Scientist: The target is a bacterial hemerythrin-like domain-containing protein: MKYELTKDLETGNTLIDSEHRELFRMVNNLQEACAKGQGRSQVETAAGFLVNYVKKHFRDEQNLQTSVSYPGYPAHRSFHENYISQISAAADTILVSNADIASLAELNRLIGILIAHIRTEDKKLAAYIVSYKKQK

The starting binder is a nanobody: QVQLVESGGGMVQPGGSLRLSCAASGFIFEIHNMSWVRRAPGKGPEWVSDINYDGSSTYYADSVKGRFTISRDNAKNTLYLQMNSLKPEDTALYYCVKLELPTRRGGGSWGQGTQVTVSS

The two are predicted to dock like this:
């Protein structure tokens, strides 16, 4: 399965937009590796990189949200903290289970949640940023 | 099967120094926050220090601030605690702890501990 970044998700923030593109690339590559049955050390390494990149992206996004006084910031922070806990546990399970079918399925489920979050909630943020800039 | 193996404890005089190490395996070390916790004789656990997953933020209990330094080497899957200006009150069993996300539940995975004894 391949996730596509749509134009309506562009925020106008160069850092955030570049991070969305990189996240979609990482997720698609990881999902392709899982589907092809590539070596479990490759999947484990990619999962660790994805987790730490998600942390970077969530931090950068929260900095943007606070800089524009985004009303949705508390809900985003709560989702981000909970998601990081879940994706970290899933990555550890890849390591200890030798990337078995169940651990790959859980990782894929959490990837779908991340993408849905980007498509729905970050789209709301993008619209808010456009409105915020017009008021200046 | 999270494994945390502490080492570097021992007996030392007041004012002395020790460096504790914790070898970690069974989880992806570089994505988890880590902690040192100590248990003095006859007392419950006392938090000592936390470090975030990439080492960029460190936190200390008031009782050790300025004397202890937490650090990590993610390439070696190892957590450290440099302890300087040791006092008899620092005598305790020191545990390495893999922290879980704190928002929904407490706890973590603990090592077996390494003994630090500060006496003349």
């Amino acid at each position: 399965m391949k996730y596509e970044l749509t134009k309506d998700l562009e925020t106008g923030n160069t850092l955030i937009d570049s991070e969305h593109r990189e996240l979609f690339r990482m997720v698609n590559n990881l999902q392709e590796a899982c589907a092809k049955g590539q070596g479990r050390s490759q999947v484990e390494t990619a999962a660790g990189f994805l987790v730490n990149y998600v942390k970077k992206h969530f931090r950068d996004e929260q900095n943007l949200q606070t800089s524009v006084s985004y009303p949705g910031y508390p809900a985003h922070r709560s989702f981000h903290e909970n998601y990081i806990s879940q994706i970290s546990a899933a990555a550890d399970t890849i390591l200890v289970s030798n990337a078995d079918i169940a651990s790959l399925a859980e990782l894929n489920r959490l990837i779908g949640i991340l993408i849905a979050h980007i498509r729905t909630e970050d789209k709301k943020l993008a619209a808010y940023i456009v409105s915020y800039k017009k008021q200046k | 099967q999270v494994q945390l193996v502490e080492s570097g404890g021992g007996m030392v005089q007041p004012g002395g120094s020790l460096r504790l190490s914790c070898a970690a395996s069974g989880f992806i070390f570089e994505i988890h926050n880590m902690s040192w916790v100590r248990r003095a004789p006859g007392k419950g656990p006392e938090w000592v220090s936390d470090i975030n997953y990439d080492g960029s933020s460190t936190y200390y209990a008031d009782s050790v601030k300025g004397r202890f330094t937490i650090s990590r080497d993610n390439a070696k899957n190892t957590l450290y605690l440099q302890m300087n200006s040791l006092k008899p009150e620092d005598t305790a069993l020191y545990y390495c702890v893999k922290l879980e996300l704190p928002t929904r539940r407490g706890g973590g995975s603990w090592g077996q501990g390494t003994q630090v004894t500060v006496s003349s």

Where do they meet?

Colleague: On the target's helices. Numbering sequentially along each chain, binder Ile28, Ile31 and His32 in CDR1 cover a patch that includes target Val51, Ala91, Asp92 and Leu95. Binder Tyr53 in CDR2 reaches target Lys55 and Arg59, while CDR3 touches target Glu81, Ser85 and Asp92. All structures and binding changes here are computed predictions, not measurements.

Scientist: The first round changes binder Phe27 to Asn, Ile31 to Leu and Tyr53 to Asn. Phe27 grazes target Asp92 and Leu95, Ile31 rests on Gly48, Val51, Asn52 and Ser88, and Tyr53 contacts Asn52, Lys55 and Arg59. What happens?

Colleague: The combination is predicted to be damaging, with no reliable pose. Lost aromatic packing or altered branching could be responsible. The start remains the parent, meaning the best design so far, on which each round builds.

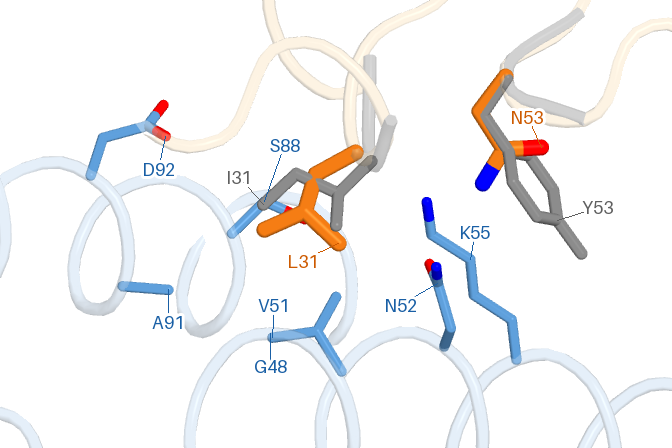
Ile31 to Leu and Tyr53 to Asn are overlaid on the parent's pose near target Val51 and Lys55, with old side chains gray, new ones orange and target residues blue. These views use one predicted model apiece and draw its polar contacts as dashes; some don't hold up in repeat predictions, and the text doesn't count them.

Scientist: What about binder Ile31 to Tyr alone? Besides its packing, Ile31 hydrogen-bonds to target Lys55 through its backbone.

Colleague: That is predicted to be damaging. The variant has no confident placement, but tyrosine keeps the same backbone atoms, so I suspect its ring fits poorly against the helices.

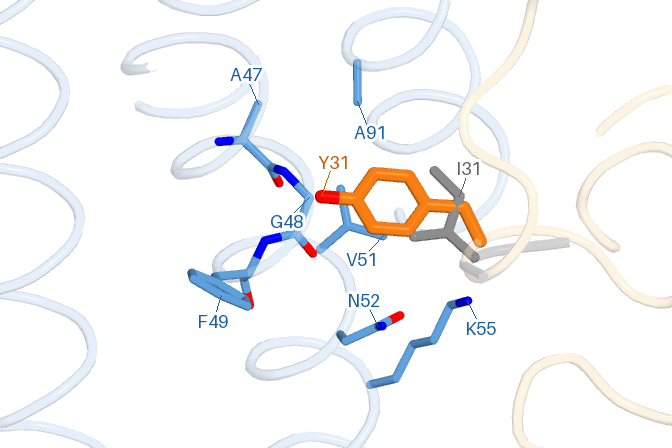
Ile31 to Tyr is overlaid on the parent's pose beside target Gly48 and Val51.

Scientist: Binder Lys98 in CDR3 forms a salt bridge with target Asp92. How does Lys98 to Tyr fare?

Colleague: The mutation is predicted to be damaging, and the docking becomes uncertain. A neutral ring cannot pair charges with aspartate, which probably accounts for the loss.

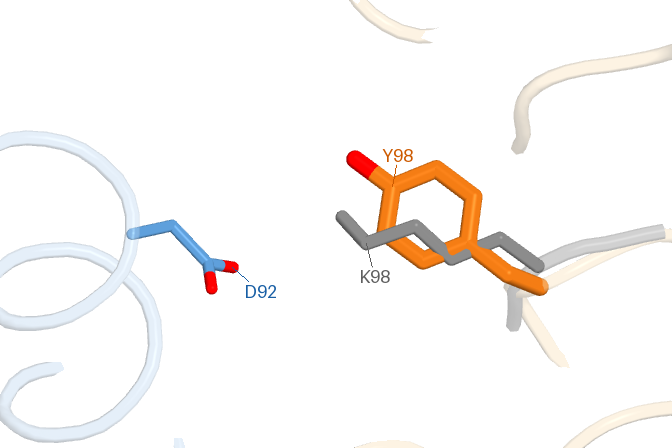
Lys98 to Tyr is superimposed on the parent's pose by target Asp92.

Scientist: Binder His32 lies against the same aspartate and hydrogen-bonds to it. And His32 to Lys?

Colleague: Damaging, by the prediction, with no dependable pose. A positive charge near target Asp92 seems insufficient. Histidine's compact ring may position a hydrogen bond in a way that flexible lysine cannot.

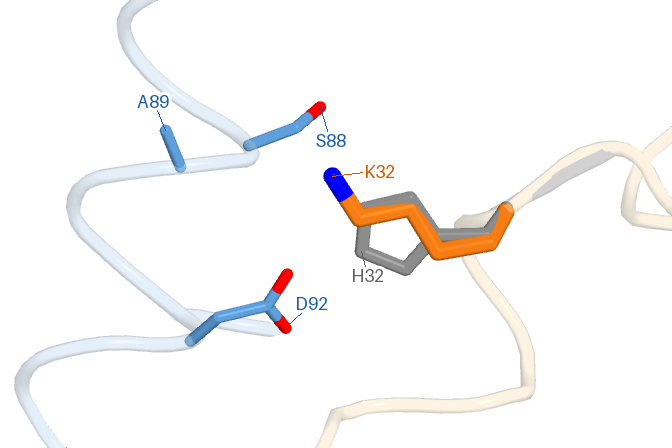
His32 to Lys is overlaid on the parent's pose near target Ser88 and Asp92.

Scientist: Next come binder Leu101 to Gly, Thr103 to Gly and Gly108 to Ala, all in CDR3. Leu101 touches target Ser85, Thr103 touches target Glu81, and Gly108 has no consistent partner.

Colleague: Together they are predicted to be damaging. No clear complex emerges. The new glycines remove packing surface and may loosen the loop, but the individual effects cannot be separated.

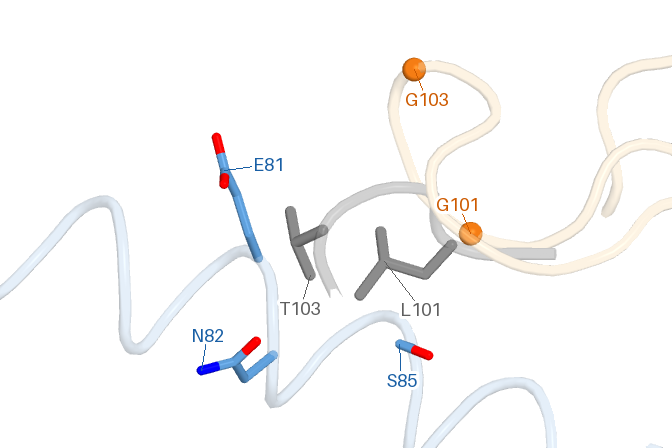
Leu101 to Gly and Thr103 to Gly appear with target Glu81, Asn82 and Ser85.

Scientist: What of binder Ile28 to Asp? The isoleucine nestles against target Glu44, Ala91 and Leu95, with a backbone hydrogen bond to Asp92.

Colleague: It is predicted to be damaging and leaves the pose unresolved. Aspartate probably sacrifices nonpolar packing while bringing negative charge close to acidic target residues.

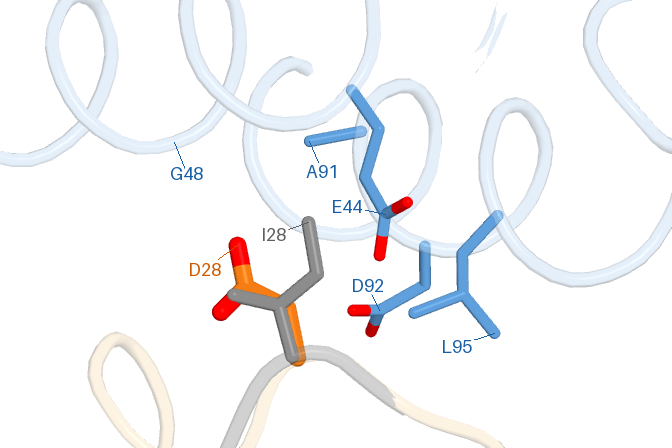
Ile28 to Asp is laid onto the parent's pose among target Glu44, Asp92 and Leu95.

Scientist: Binder Glu30 in CDR1 only brushes target Asn52. What does Glu30 to Ser do?

Colleague: This is predicted to be advantageous, and the variant becomes the parent. The Ser30 backbone hydrogen-bonds to target Asn52. Binder Ile28 adds packing against target Ala47, and binder Asn77 gains a hydrogen bond to target Glu44. Removing a long acidic side chain may let CDR1 settle better on the helix.

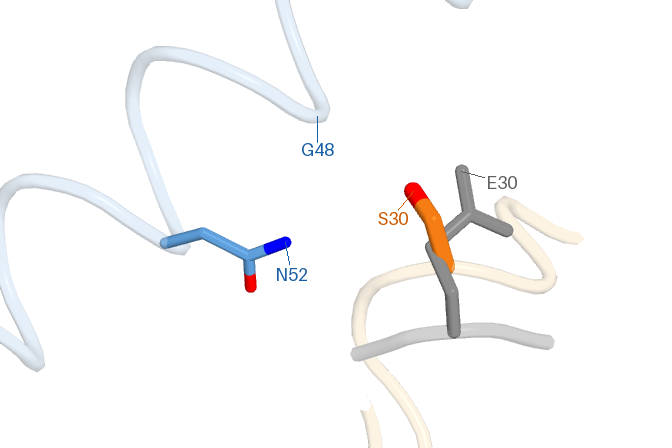
Glu30 to Ser is shown beside target Gly48 and Asn52.

Scientist: On that parent, take binder Ile31 to Tyr, Tyr53 to Ala and Leu101 to Phe. Ile31 sits on target Gly48, Val51 and Ser88, Tyr53 meets Asn52, Lys55 and Arg59, and Leu101 skims Ser85.

Colleague: The set is predicted to be strongly damaging, without a trustworthy pose. Tyr31 is already unfavorable alone in the starting design, so it plausibly contributes, though the others may too.

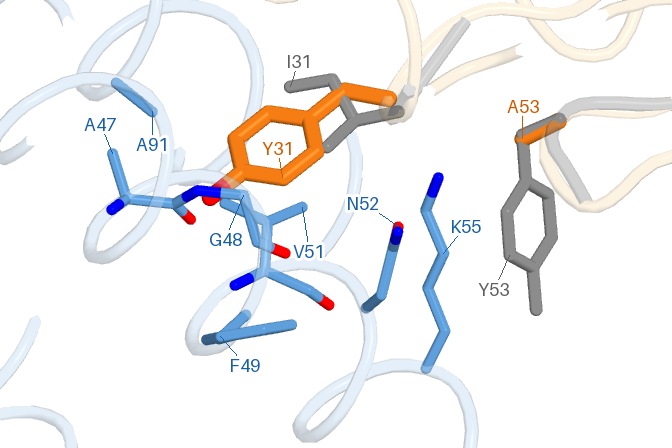
Ile31 to Tyr and Tyr53 to Ala are overlaid on the parent's pose near target Val51, Asn52 and Lys55.

Scientist: And binder Ile31 to Asn alone, at that same patch around target Val51?

Colleague: Severely damaging, the prediction says, and the binder cannot be placed reliably. Asparagine is close to isoleucine in size, which suggests that its polar amide is a poor substitute for hydrocarbon here.

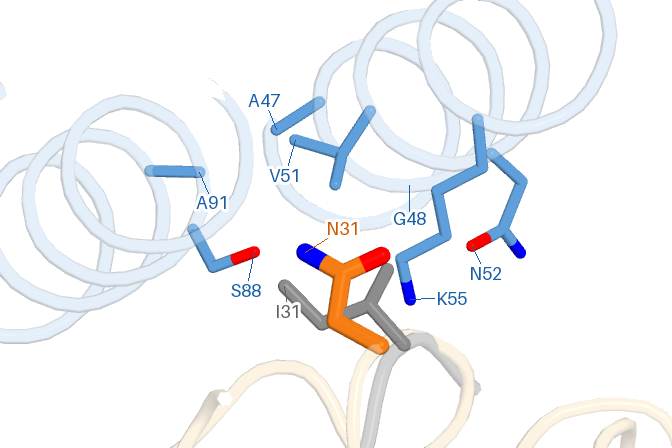
Ile31 to Asn is superimposed on the parent's pose by target Gly48, Val51 and Ser88.

Scientist: How about binder Ile31 to Lys, starting from those same contacts?

Colleague: That is predicted to be highly damaging too, with no settled pose. Lysine has a hydrocarbon stem, but it lacks branching, and burying its charged tip would probably be costly.

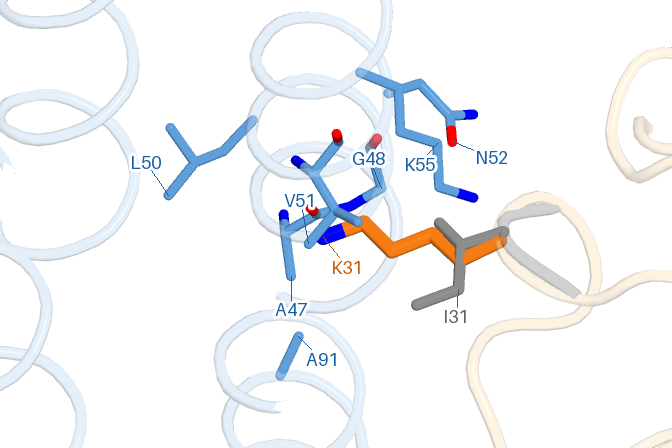
Ile31 to Lys is laid onto the parent's pose near target Val51 and Lys55.

Scientist: Binder Leu101 makes only glancing contact with target Ser85. What follows from Leu101 to Arg?

Colleague: The mutation is predicted to be very damaging, and the arrangement becomes uncertain. Losing so slight a contact does not explain that. Perhaps the loop cannot accommodate a long, charged side chain here.

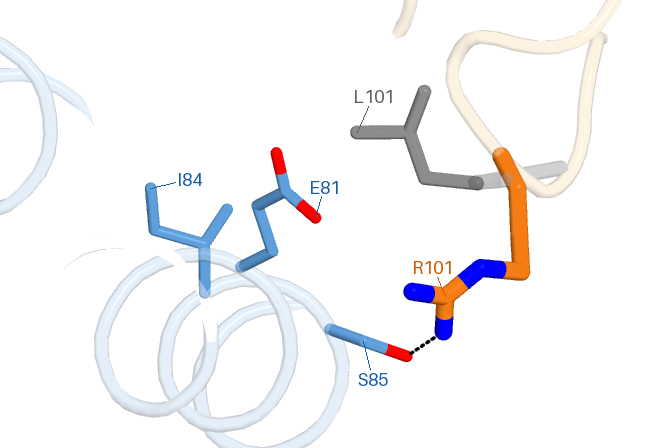
Leu101 to Arg appears with target Glu81, Ile84 and Ser85.

Scientist: Now binder Ile28 to Tyr, Asn52 to Asp and Tyr53 to Phe. Ile28 contacts target Glu44, Ala47, Ala91, Asp92 and Leu95. The binder's own Asn52, in CDR2, has no steady partner, and Tyr53 hydrogen-bonds to target Arg59.

Colleague: This round is predicted to be strongly damaging and gives no credible pose. Crowding at position 28, added negative charge or loss of the Tyr53 hydroxyl could each matter.

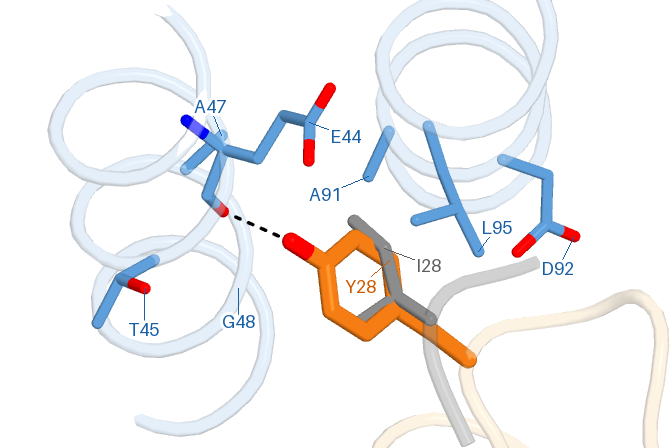
Ile28 to Tyr is shown among target Glu44, Ala91 and Leu95.

Scientist: In this parent, binder Lys98 scarcely reaches target Asp92. How does Lys98 to Tyr fare here?

Colleague: It is predicted to be severely damaging, again with uncertain docking. Lysine may provide useful attraction even without a steady salt bridge, or tyrosine may disturb the base of CDR3.

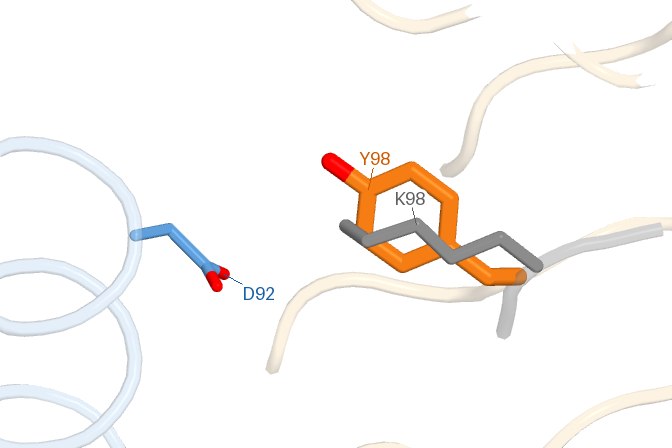
Lys98 to Tyr is drawn with target Asp92.

Scientist: Binder Gly26 in CDR1 lightly touches target Val96. What about Gly26 to Met?

Colleague: Methionine is predicted to be advantageous and joins Ser30 in the parent. It packs against target Val96, and that nonpolar contact may explain the gain. Meanwhile, binder Ile28 loses target Ala47, and binder Asn77 loses its bond to target Glu44.

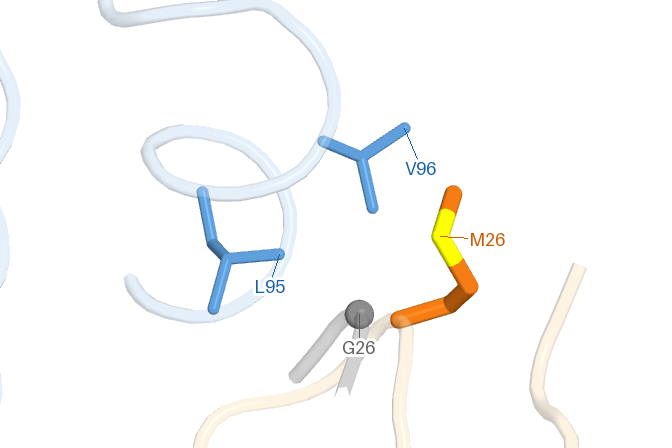
Gly26 to Met is shown beside target Leu95 and Val96.

Scientist: Then binder Ile28 to His? Ile28 still lies against target Glu44, Ala91, Asp92 and Leu95.

Colleague: That is predicted to be strongly damaging. His28 keeps the backbone bond to target Asp92, packs against Ala91 and Leu95, and hydrogen-bonds to the backbones of Glu44 and Ala91. Binder Tyr53 also regains a bond to target Arg59. Added hydrogen bonds apparently cannot replace isoleucine's fit, perhaps because polar groups must shed water to make them.

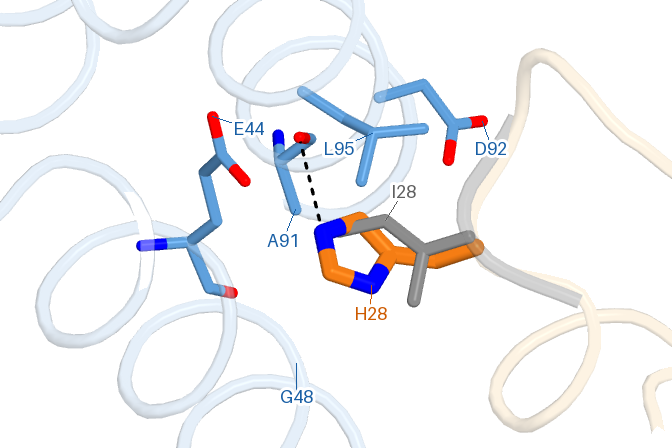
Ile28 to His appears among target Glu44, Ala91, Asp92 and Leu95.

Scientist: Binder Ile31 currently rests on target Gly48, Val51, Asn52 and Ser88. What does Ile31 to Ser give?

Colleague: A change predicted to be very damaging, with no reliable pose. Small, polar serine probably leaves the patch underfilled. With the other substitutions, this suggests that both shape and nonpolar character matter.

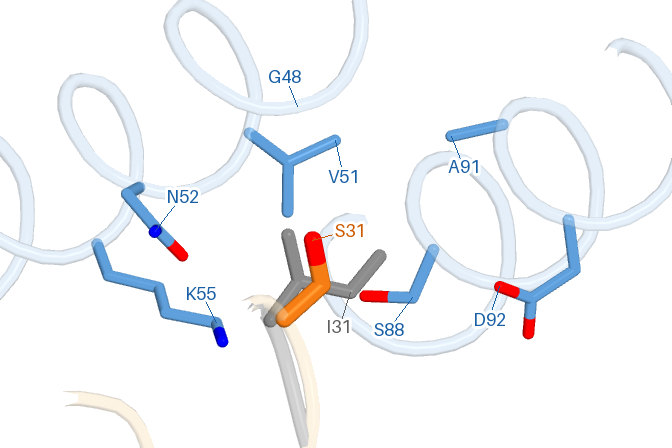
Ile31 to Ser is overlaid on the parent's pose by target Gly48, Val51 and Ser88.

Scientist: Binder Gly106 in CDR3 has no consistent target contact. And Gly106 to Phe?

Colleague: It is predicted to be advantageous and is carried forward. Phe106 has no steady contact in this variant either, so the contacts offer no explanation. Replacing glycine might restrict the loop's shape.

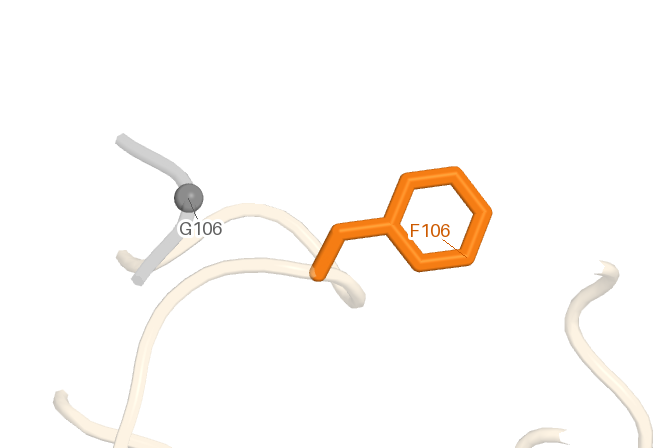
Gly106 to Phe is shown with the old binder laid onto the new pose and no target residue close enough to draw.

Scientist: What about binder Met26 to Gly, Ser30 to Trp and Leu101 to Gly? Met26 now just grazes target Leu95 and Val96, Ser30 has its backbone bond to target Asn52, and Leu101 leans on target Ile84.

Colleague: The combination is predicted to be advantageous and becomes the parent. Trp30 keeps the backbone bond and packs against target Gly48 and Phe49. Gly26 still grazes the same residues, and Gly101 brushes target Ser85. Binder Glu100 gains a backbone hydrogen bond to target Ser85, while binder Pro102 settles against target Glu81 and Ile84. Tryptophan may cover the surface that target Gly48 leaves open, and Gly101 may let CDR3 shift, but no mutation can be credited alone.

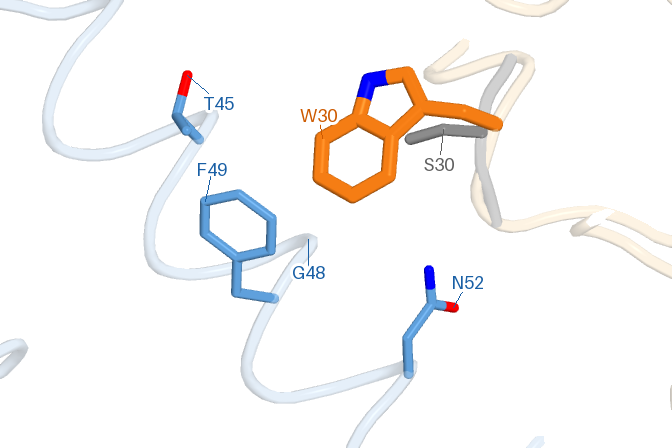
Ser30 to Trp is shown with target Thr45, Gly48, Phe49 and Asn52.

Scientist: Which design ranks best overall?

Colleague: That one, which is predicted to be far better than the start: QVQLVESGGGMVQPGGSLRLSCAASGFIFWIHNMSWVRRAPGKGPEWVSDINYDGSSTYYADSVKGRFTISRDNAKNTLYLQMNSLKPEDTALYYCVKLEGPTRRFGGSWGQGTQVTVSS

Its net mutations are Glu30 to Trp, Leu101 to Gly and Gly106 to Phe. In its confidently modelled interface, binder Phe106 does lie against target Glu81, Asn82 and Ser85, and binder Arg105 forms a salt bridge with target Glu81.

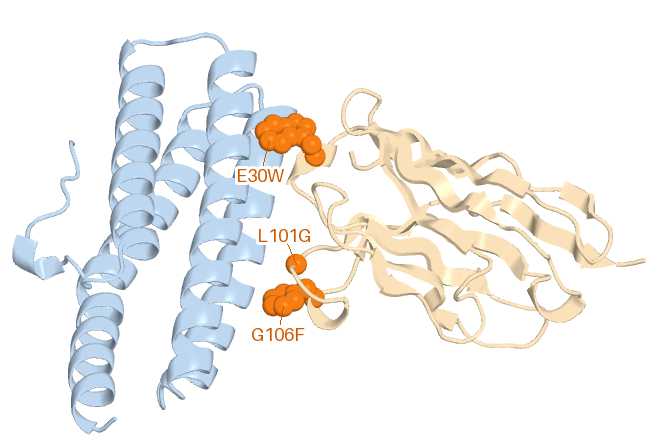
The whole final complex shows the target in pale blue and the binder in pale orange, with side chains that differ from the start as orange spheres.

Scientist: So what does this target want from a binder?

Colleague: The predictions favor a CDR1 anchored by branched, nonpolar side chains, with binder Ile28 against target Ala91 and Leu95, and binder Ile31 against target Gly48 and Val51. Target Asp92 is best served by a hydrogen bond from binder His32 and a positive charge from binder Lys98. At binder position 30, they favor an uncharged residue whose backbone reaches target Asn52, with tryptophan adding contact to target Phe49. Binder Tyr53 packs against target Asn52 and Lys55, though its contribution is never isolated. In CDR3, they favor phenylalanine at 106 in a loop lying along target Glu81 to Ser85, and the best design has glycine at 101.

The choices they disfavor in the binder are polar, charged or bulky aromatic replacements at 28 and 31, lysine at 32, tyrosine at 98 and arginine at 101.